Interviewer: Which surface of the target does the binder cover?

Designer: The target is the UPF0235 protein JCR33_10640 from Alphaproteobacteria, possibly just one domain of it. The binder, a nanobody, covers a patch of strands and neighboring loops where exposed leucines lie among charged and polar side chains. All structures and all gains or losses in binding here are computed, and no measurement confirms them.

Interviewer: The target sequence is: MADANAFWRHVDDGLLLAVRVTPKASADRIEGPLSLDDGSVRLALKVRAVPDKGAANKAVEALIAKAFGVRKSDVAVTSGSTSRLKTVRIDGEPGALASRARTLVEP

The starting nanobody is: EVQLVESGGGLVQAGGSLRLSCAASGSIFGINEMGWYRQAPGKQRVVVASIDSDGLKMYSNSVKGRFTISRDNAKNTVYLQMNSLKPEDTAVYYCWLDLDGRGEYWGQGTQVTVSS

Numbering runs sequentially along each chain, with no antibody scheme. How do the two meet?

Designer: Largely through the binder's CDR2, where Leu56 lies against target Leu36 and Leu85, Lys57 against target Asp37, and Met58 against target Arg20, Leu34 and Leu36. Binder Tyr59 makes a backbone-to-backbone hydrogen bond with target Ser35. In the framework, Val47 touches target Leu34 and Lys64 touches target Ser35, while Glu33 in CDR1 hydrogen-bonds to target Thr22. This is our baseline, meaning the best design so far, on which replacements are made.

Interviewer: What do D100Q and E104H do in the binder's CDR3?

Designer: The pair is predicted to be strongly deleterious. Binder Asp100 only grazes target Lys24, and Glu104 grazes target Ser26 and Arg29, yet the variant has no reliable pose. Removing two acids near basic residues may cost electrostatic attraction.

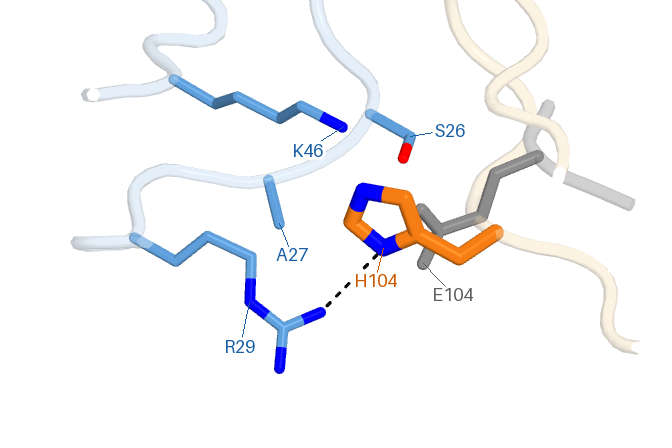
E104H near target Ser26, Arg29 and Lys46, with the old side chain gray, the new one orange and target residues blue. In every panel, a dashed line is a polar contact in that particular model; only those that persist from model to model count as bonds in the text.

Interviewer: And G103I, in the same loop?

Designer: It is predicted to bind far worse. Binder Gly103 has no steady target contact, so lost contacts cannot explain why the complex becomes uncertain. Perhaps the loop needs glycine's backbone freedom.

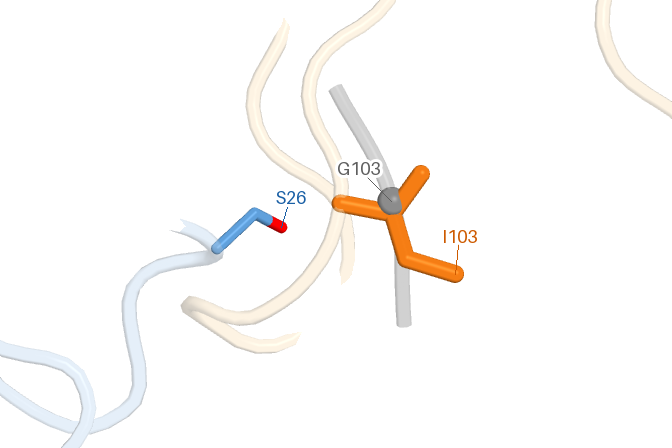
G103I laid onto the baseline's pose, near target Ser26.

Interviewer: How about L56Y in CDR2 with G101A in CDR3?

Designer: Predicted binding is greatly reduced. Binder Leu56 fits against target Leu36 and Leu85, and Gly101 brushes target Lys24, but the variant finds no convincing placement. Tyrosine may be too large between those leucines, or alanine may constrain the loop.

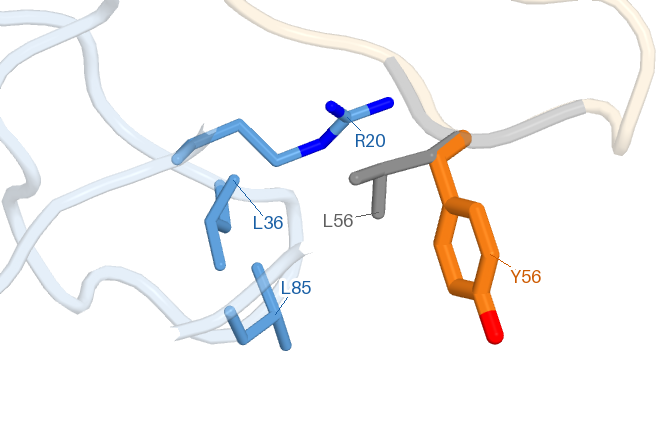
L56Y laid onto the baseline's pose, with target Arg20, Leu36 and Leu85.

Interviewer: What happens with E33L in CDR1 and G101S?

Designer: This design is predicted to bind much worse. Leucine cannot make binder Glu33's hydrogen bond to target Thr22, and serine alters the glycine beside target Lys24. Either could be why no dependable pose emerges.

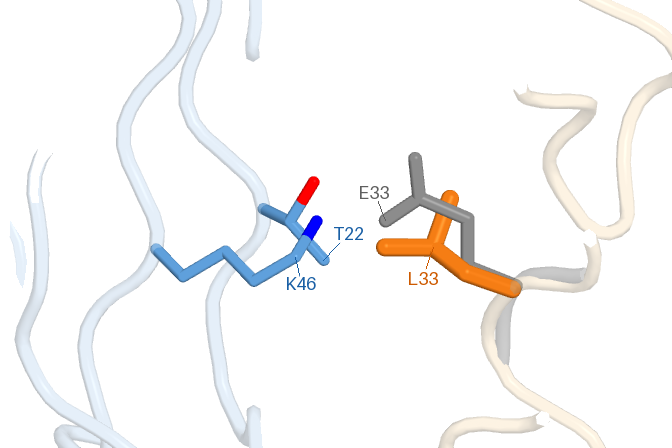
E33L laid onto the baseline's pose, with target Thr22 and Lys46.

Interviewer: Take E33M together with L56V.

Designer: Predicted binding is reduced, and the pose is uncertain. Methionine gives up the carboxylate that bonds to target Thr22, while the shorter valine may not reach target Leu36 and Leu85.

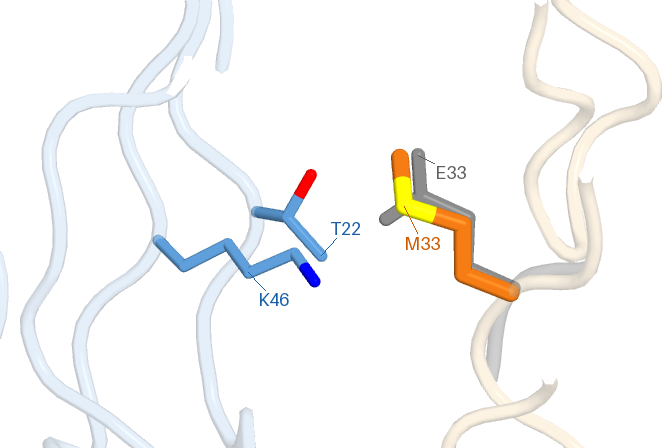
E33M with target Thr22 and Lys46.

Interviewer: What about L56D and M58Y, both in CDR2?

Designer: Together they are predicted to be highly deleterious, with no trustworthy pose. Aspartate puts a charge where binder Leu56 meets two target leucines, which is usually costly. Tyrosine simultaneously replaces the methionine lying on target Arg20, Leu34 and Leu36, so neither can be judged alone.

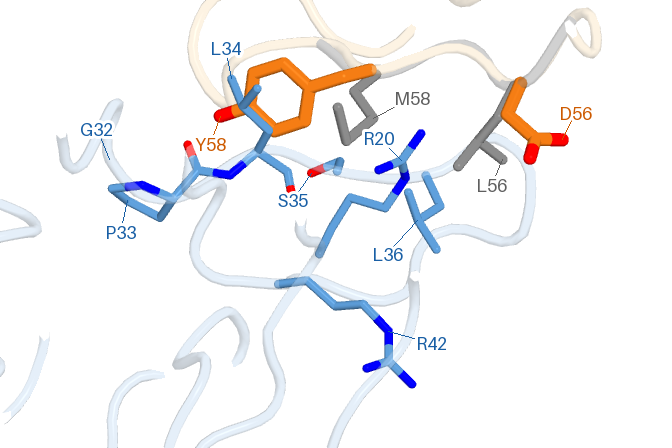
M58Y and L56D laid onto the baseline's pose, with target Arg20, Leu34 and Leu36.

Interviewer: And L56Y paired with G101Y?

Designer: Predicted binding is again sharply reduced. Large rings replace the leucine against target Leu36 and Leu85 and the glycine near target Lys24, and the nanobody cannot be placed with confidence. Every design altering binder Leu56 fares worse, though each carries a second replacement.

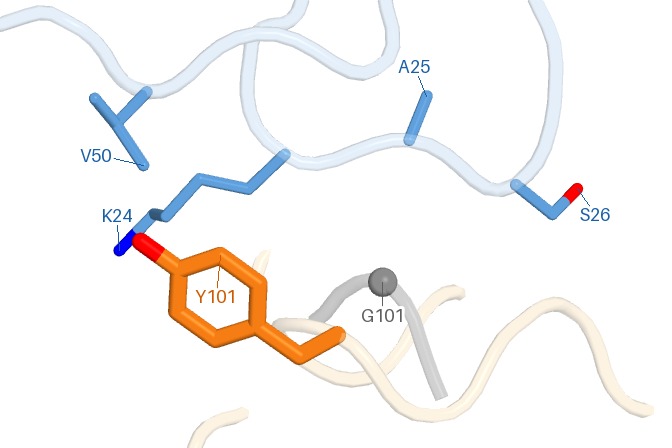
G101Y with target Lys24, Ala25, Ser26 and Val50.

Interviewer: What does S50L do in CDR2?

Designer: It is predicted to be beneficial. Binder Ser50 makes no lasting contact, whereas leucine reaches target Leu34, plausibly extending the hydrophobic patch formed by binder Val47 and Met58. Binder Tyr37 also gains contact with target Glu31, and binder Trp96 with target Thr22. This design becomes the baseline.

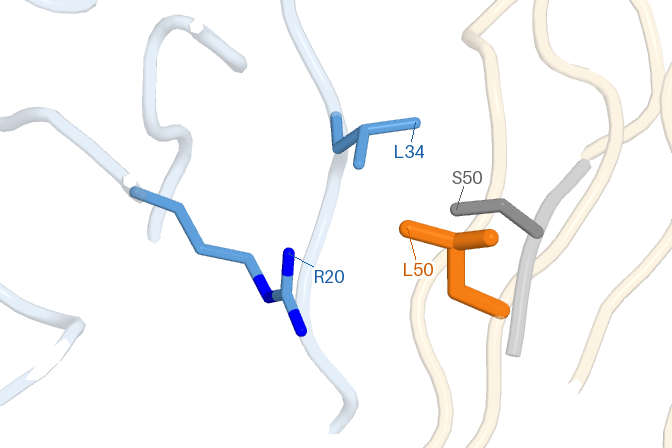
S50L with target Arg20 and Leu34.

Interviewer: How do F29V in CDR1 and D52T in CDR2 fare?

Designer: Predicted binding is improved, and both are carried forward. The contacts do not explain it: neither position steadily touches the target before or after, and a salt bridge that the baseline makes between binder Asp100 and target Arg84 disappears.

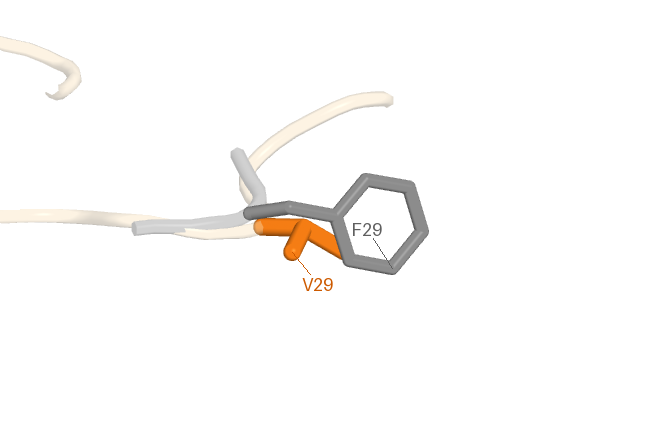
F29V, with no target residue close enough to be drawn.

Interviewer: What about D98N in CDR3?

Designer: It is predicted to bind worse. Binder Asp98 forms a salt bridge with target Arg84, while asparagine only skims target Thr22, Pro23 and Arg84. Binder Glu33 also loses contact with that arginine. Since the two side chains are nearly the same size, the charge seems to be what matters.

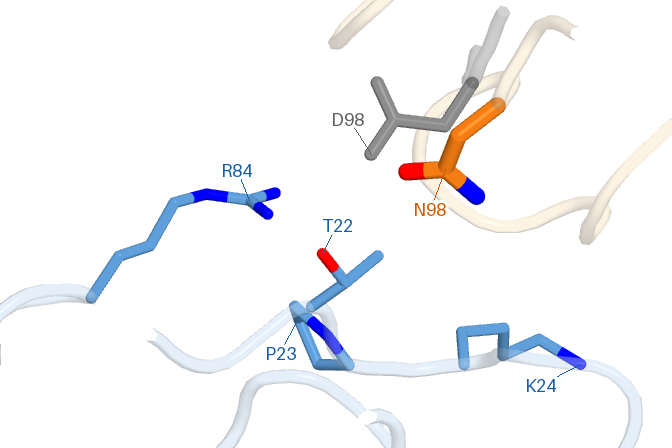
D98N with target Thr22, Pro23, Lys24 and Arg84.

Interviewer: And E104L?

Designer: That replacement is predicted to be strongly deleterious. In this baseline, binder Glu104 rests on target Ala25, hydrogen-bonds to the backbone and side chain of target Ser26, and forms a salt bridge with target Lys46. Leucine still touches Ala25 and Lys46 but makes none of those polar bonds, and binder Trp96 loses target Thr22. Filling the space is apparently not enough.

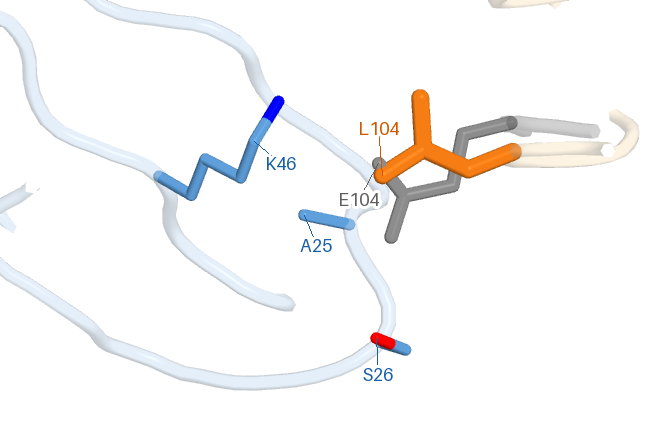
E104L with target Ala25, Ser26 and Lys46.

Interviewer: What comes of K57R with M58Y?

Designer: The design is predicted to bind better and becomes the baseline. Binder Lys57 by now only brushes target Ser35, Leu36 and Asp37, whereas arginine lies against Asp37 and forms a salt bridge with it. Tyr58 keeps methionine's partners, target Arg20, Leu34 and Leu36, perhaps covering them more fully. Binder Glu33 loses some packing against target Arg84. The gain belongs to the pair, as neither replacement is isolated.

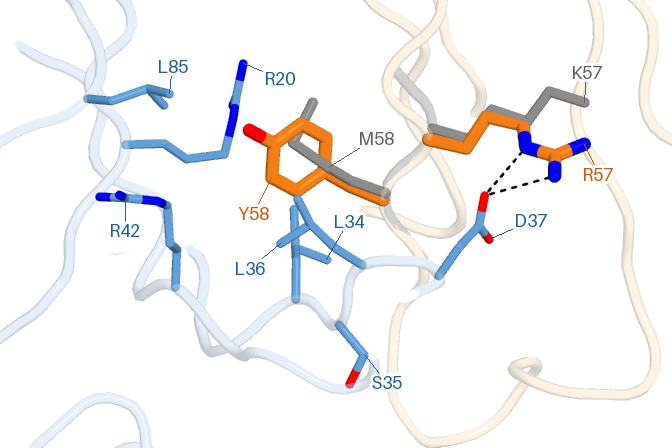
M58Y and K57R with target Arg20, Leu34, Leu36 and Asp37.

Interviewer: Suppose the replacement is R57Y.

Designer: Predicted binding is greatly reduced, and the pose becomes unreliable. An uncharged ring cannot supply the salt bridge to target Asp37, which suggests that this pairing helps position the nanobody.

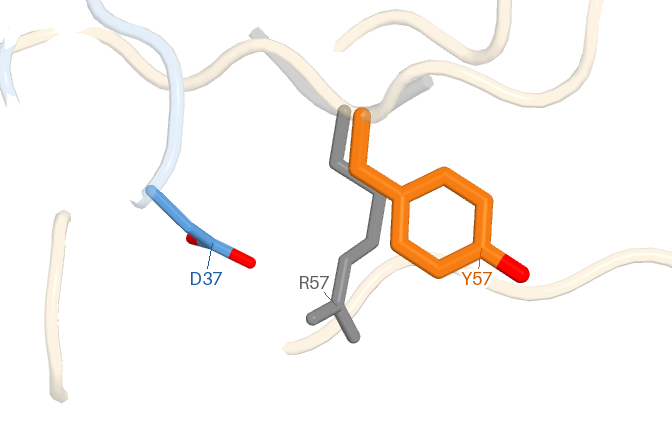
R57Y with target Asp37.

Interviewer: What about L50S and Y58M, which restore two starting residues?

Designer: The result is predicted to bind far worse. Binder Ser50 loses the contact with target Leu34, while Met58 keeps the same partners as tyrosine. A new backbone hydrogen bond between binder Arg57 and target Asp37 does not compensate. This fits the earlier gain from Leu50, though position 58 may contribute.

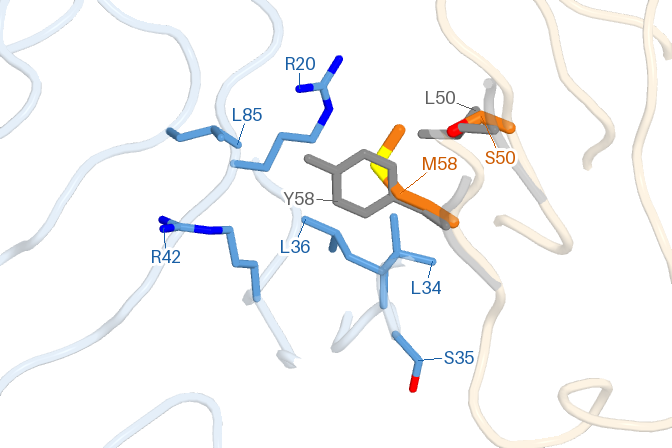
Y58M and L50S with target Arg20, Leu34 and Leu36.

Interviewer: And D98F combined with E104N?

Designer: The combination is predicted to be severely deleterious, leaving no credible pose. It removes the binder acids that pair with target Arg84 and Lys46, and replacing either one alone already lowers predicted binding.

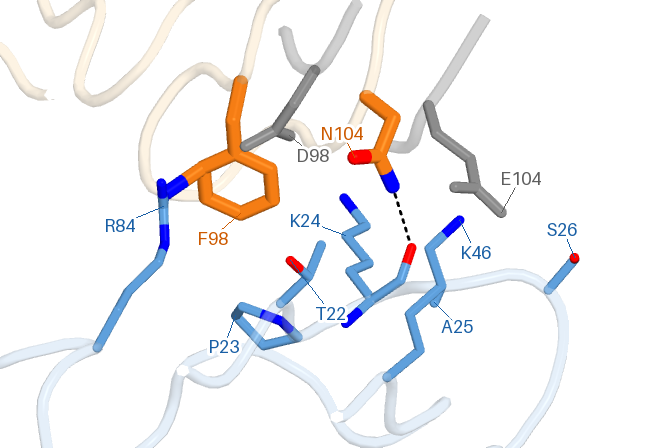
E104N and D98F with target Ser26, Lys46 and Arg84.

Interviewer: How does Y58L with G101T do?

Designer: Predicted binding is reduced, although the contacts look alike. Binder Leu58 still meets target Arg20, Leu34 and Leu36, and Thr101 keeps the backbone hydrogen bond that Gly101 now makes to target Lys24. Leucine may cover less surface, or threonine may strain the loop.

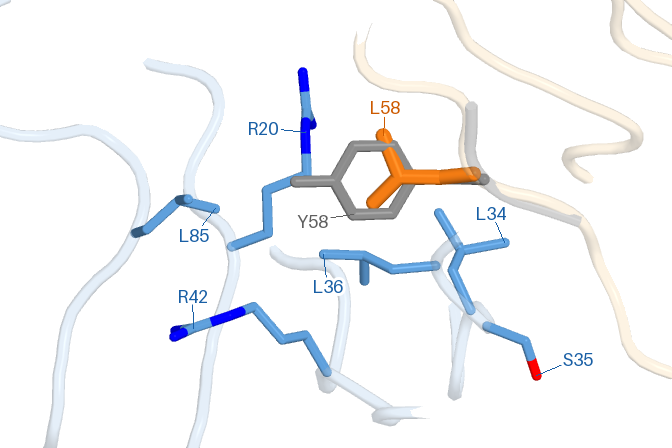
Y58L with target Arg20, Leu34 and Leu36.

Interviewer: What does R57E do?

Designer: It is predicted to bind much worse. The salt bridge to target Asp37 gives way to two negative charges close together, which should repel. Along with R57Y, this points to a need for positive charge at binder position 57.

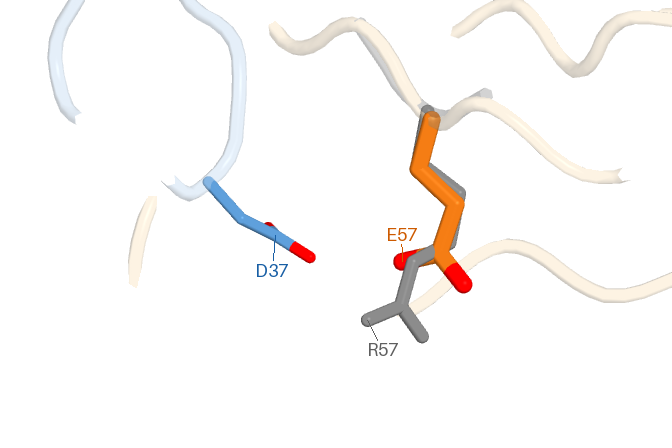
R57E with target Asp37.

Interviewer: And N32F in CDR1 with G101D?

Designer: These are predicted to be deleterious. Binder Asn32 lightly touches target Arg84, and phenylalanine makes no steady contact. Asp101 retains the backbone bond to target Lys24 but gains no salt bridge. Such small contact changes leave the cause unclear.

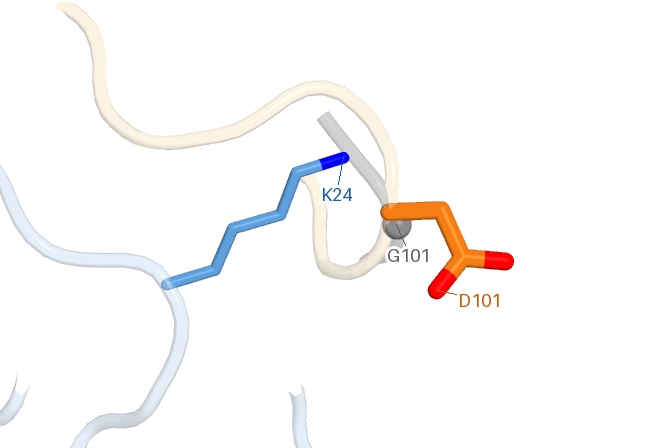
G101D with target Lys24.

Interviewer: What about Y59L in CDR2 with G103Q in CDR3?

Designer: Predicted binding is sharply reduced, and the contacts do not show why. Binder Leu59 preserves the backbone bond with target Ser35, and Gln103 grazes target Lys24 just as glycine does. Since G103I alone also fares badly, a need for glycine is plausible, but losing the tyrosine could matter too.

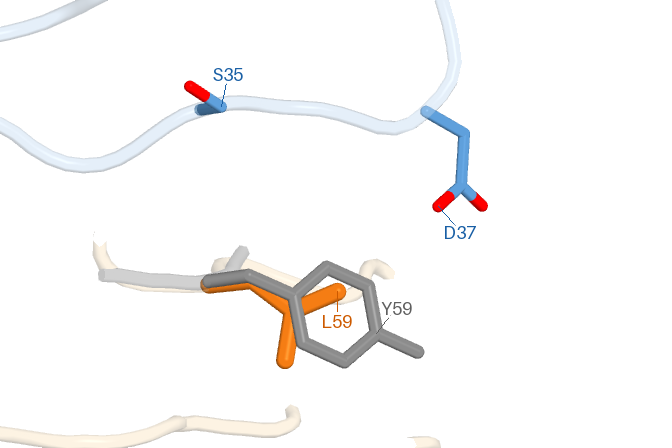
Y59L with target Ser35 and Asp37.

Interviewer: Which design is best overall?

Designer: The one carrying F29V, S50L, D52T, K57R and M58Y. It is predicted to bind far better than the start, and its modelled interface is confident.

Its sequence is: EVQLVESGGGLVQAGGSLRLSCAASGSIVGINEMGWYRQAPGKQRVVVALITSDGLRYYSNSVKGRFTISRDNAKNTVYLQMNSLKPEDTAVYYCWLDLDGRGEYWGQGTQVTVSS

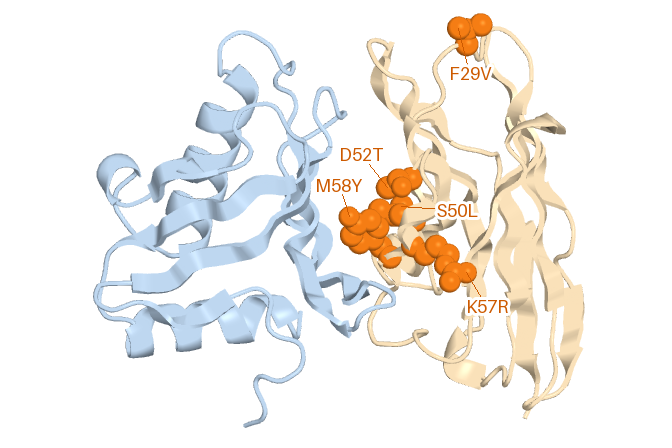
The final complex, with the target pale blue, the binder pale orange and side chains that differ from the start as orange spheres.

Interviewer: So what does this target want from a binder?

Designer: The predictions favor hydrophobic cover for target Leu34 and Leu36. Binder Val47 and Leu50 meet Leu34, and Tyr58 spans both leucines and target Arg20. Leu50 has the clearest support, since it helps on its own. Alongside, binder Tyr59 bonds to the backbone of target Ser35, and binder Lys64 to that of target Leu36.

Around this patch, they favor complementary charges: binder Arg57 opposite target Asp37, binder Asp98 opposite target Arg84, and binder Glu104 bonded to target Lys46 and Ser26. In the final model, binder Glu33 adds salt bridges to target Arg20 and Arg84, and binder Tyr37 hydrogen-bonds to target Glu31 and Lys46.

They disfavor neutralizing binder Asp98 or Glu104, putting an acid or aromatic ring at position 57, and adding bulk at Gly103. Binder Glu33, Leu56 and Gly101 also seem best left alone, although that evidence comes only from paired replacements.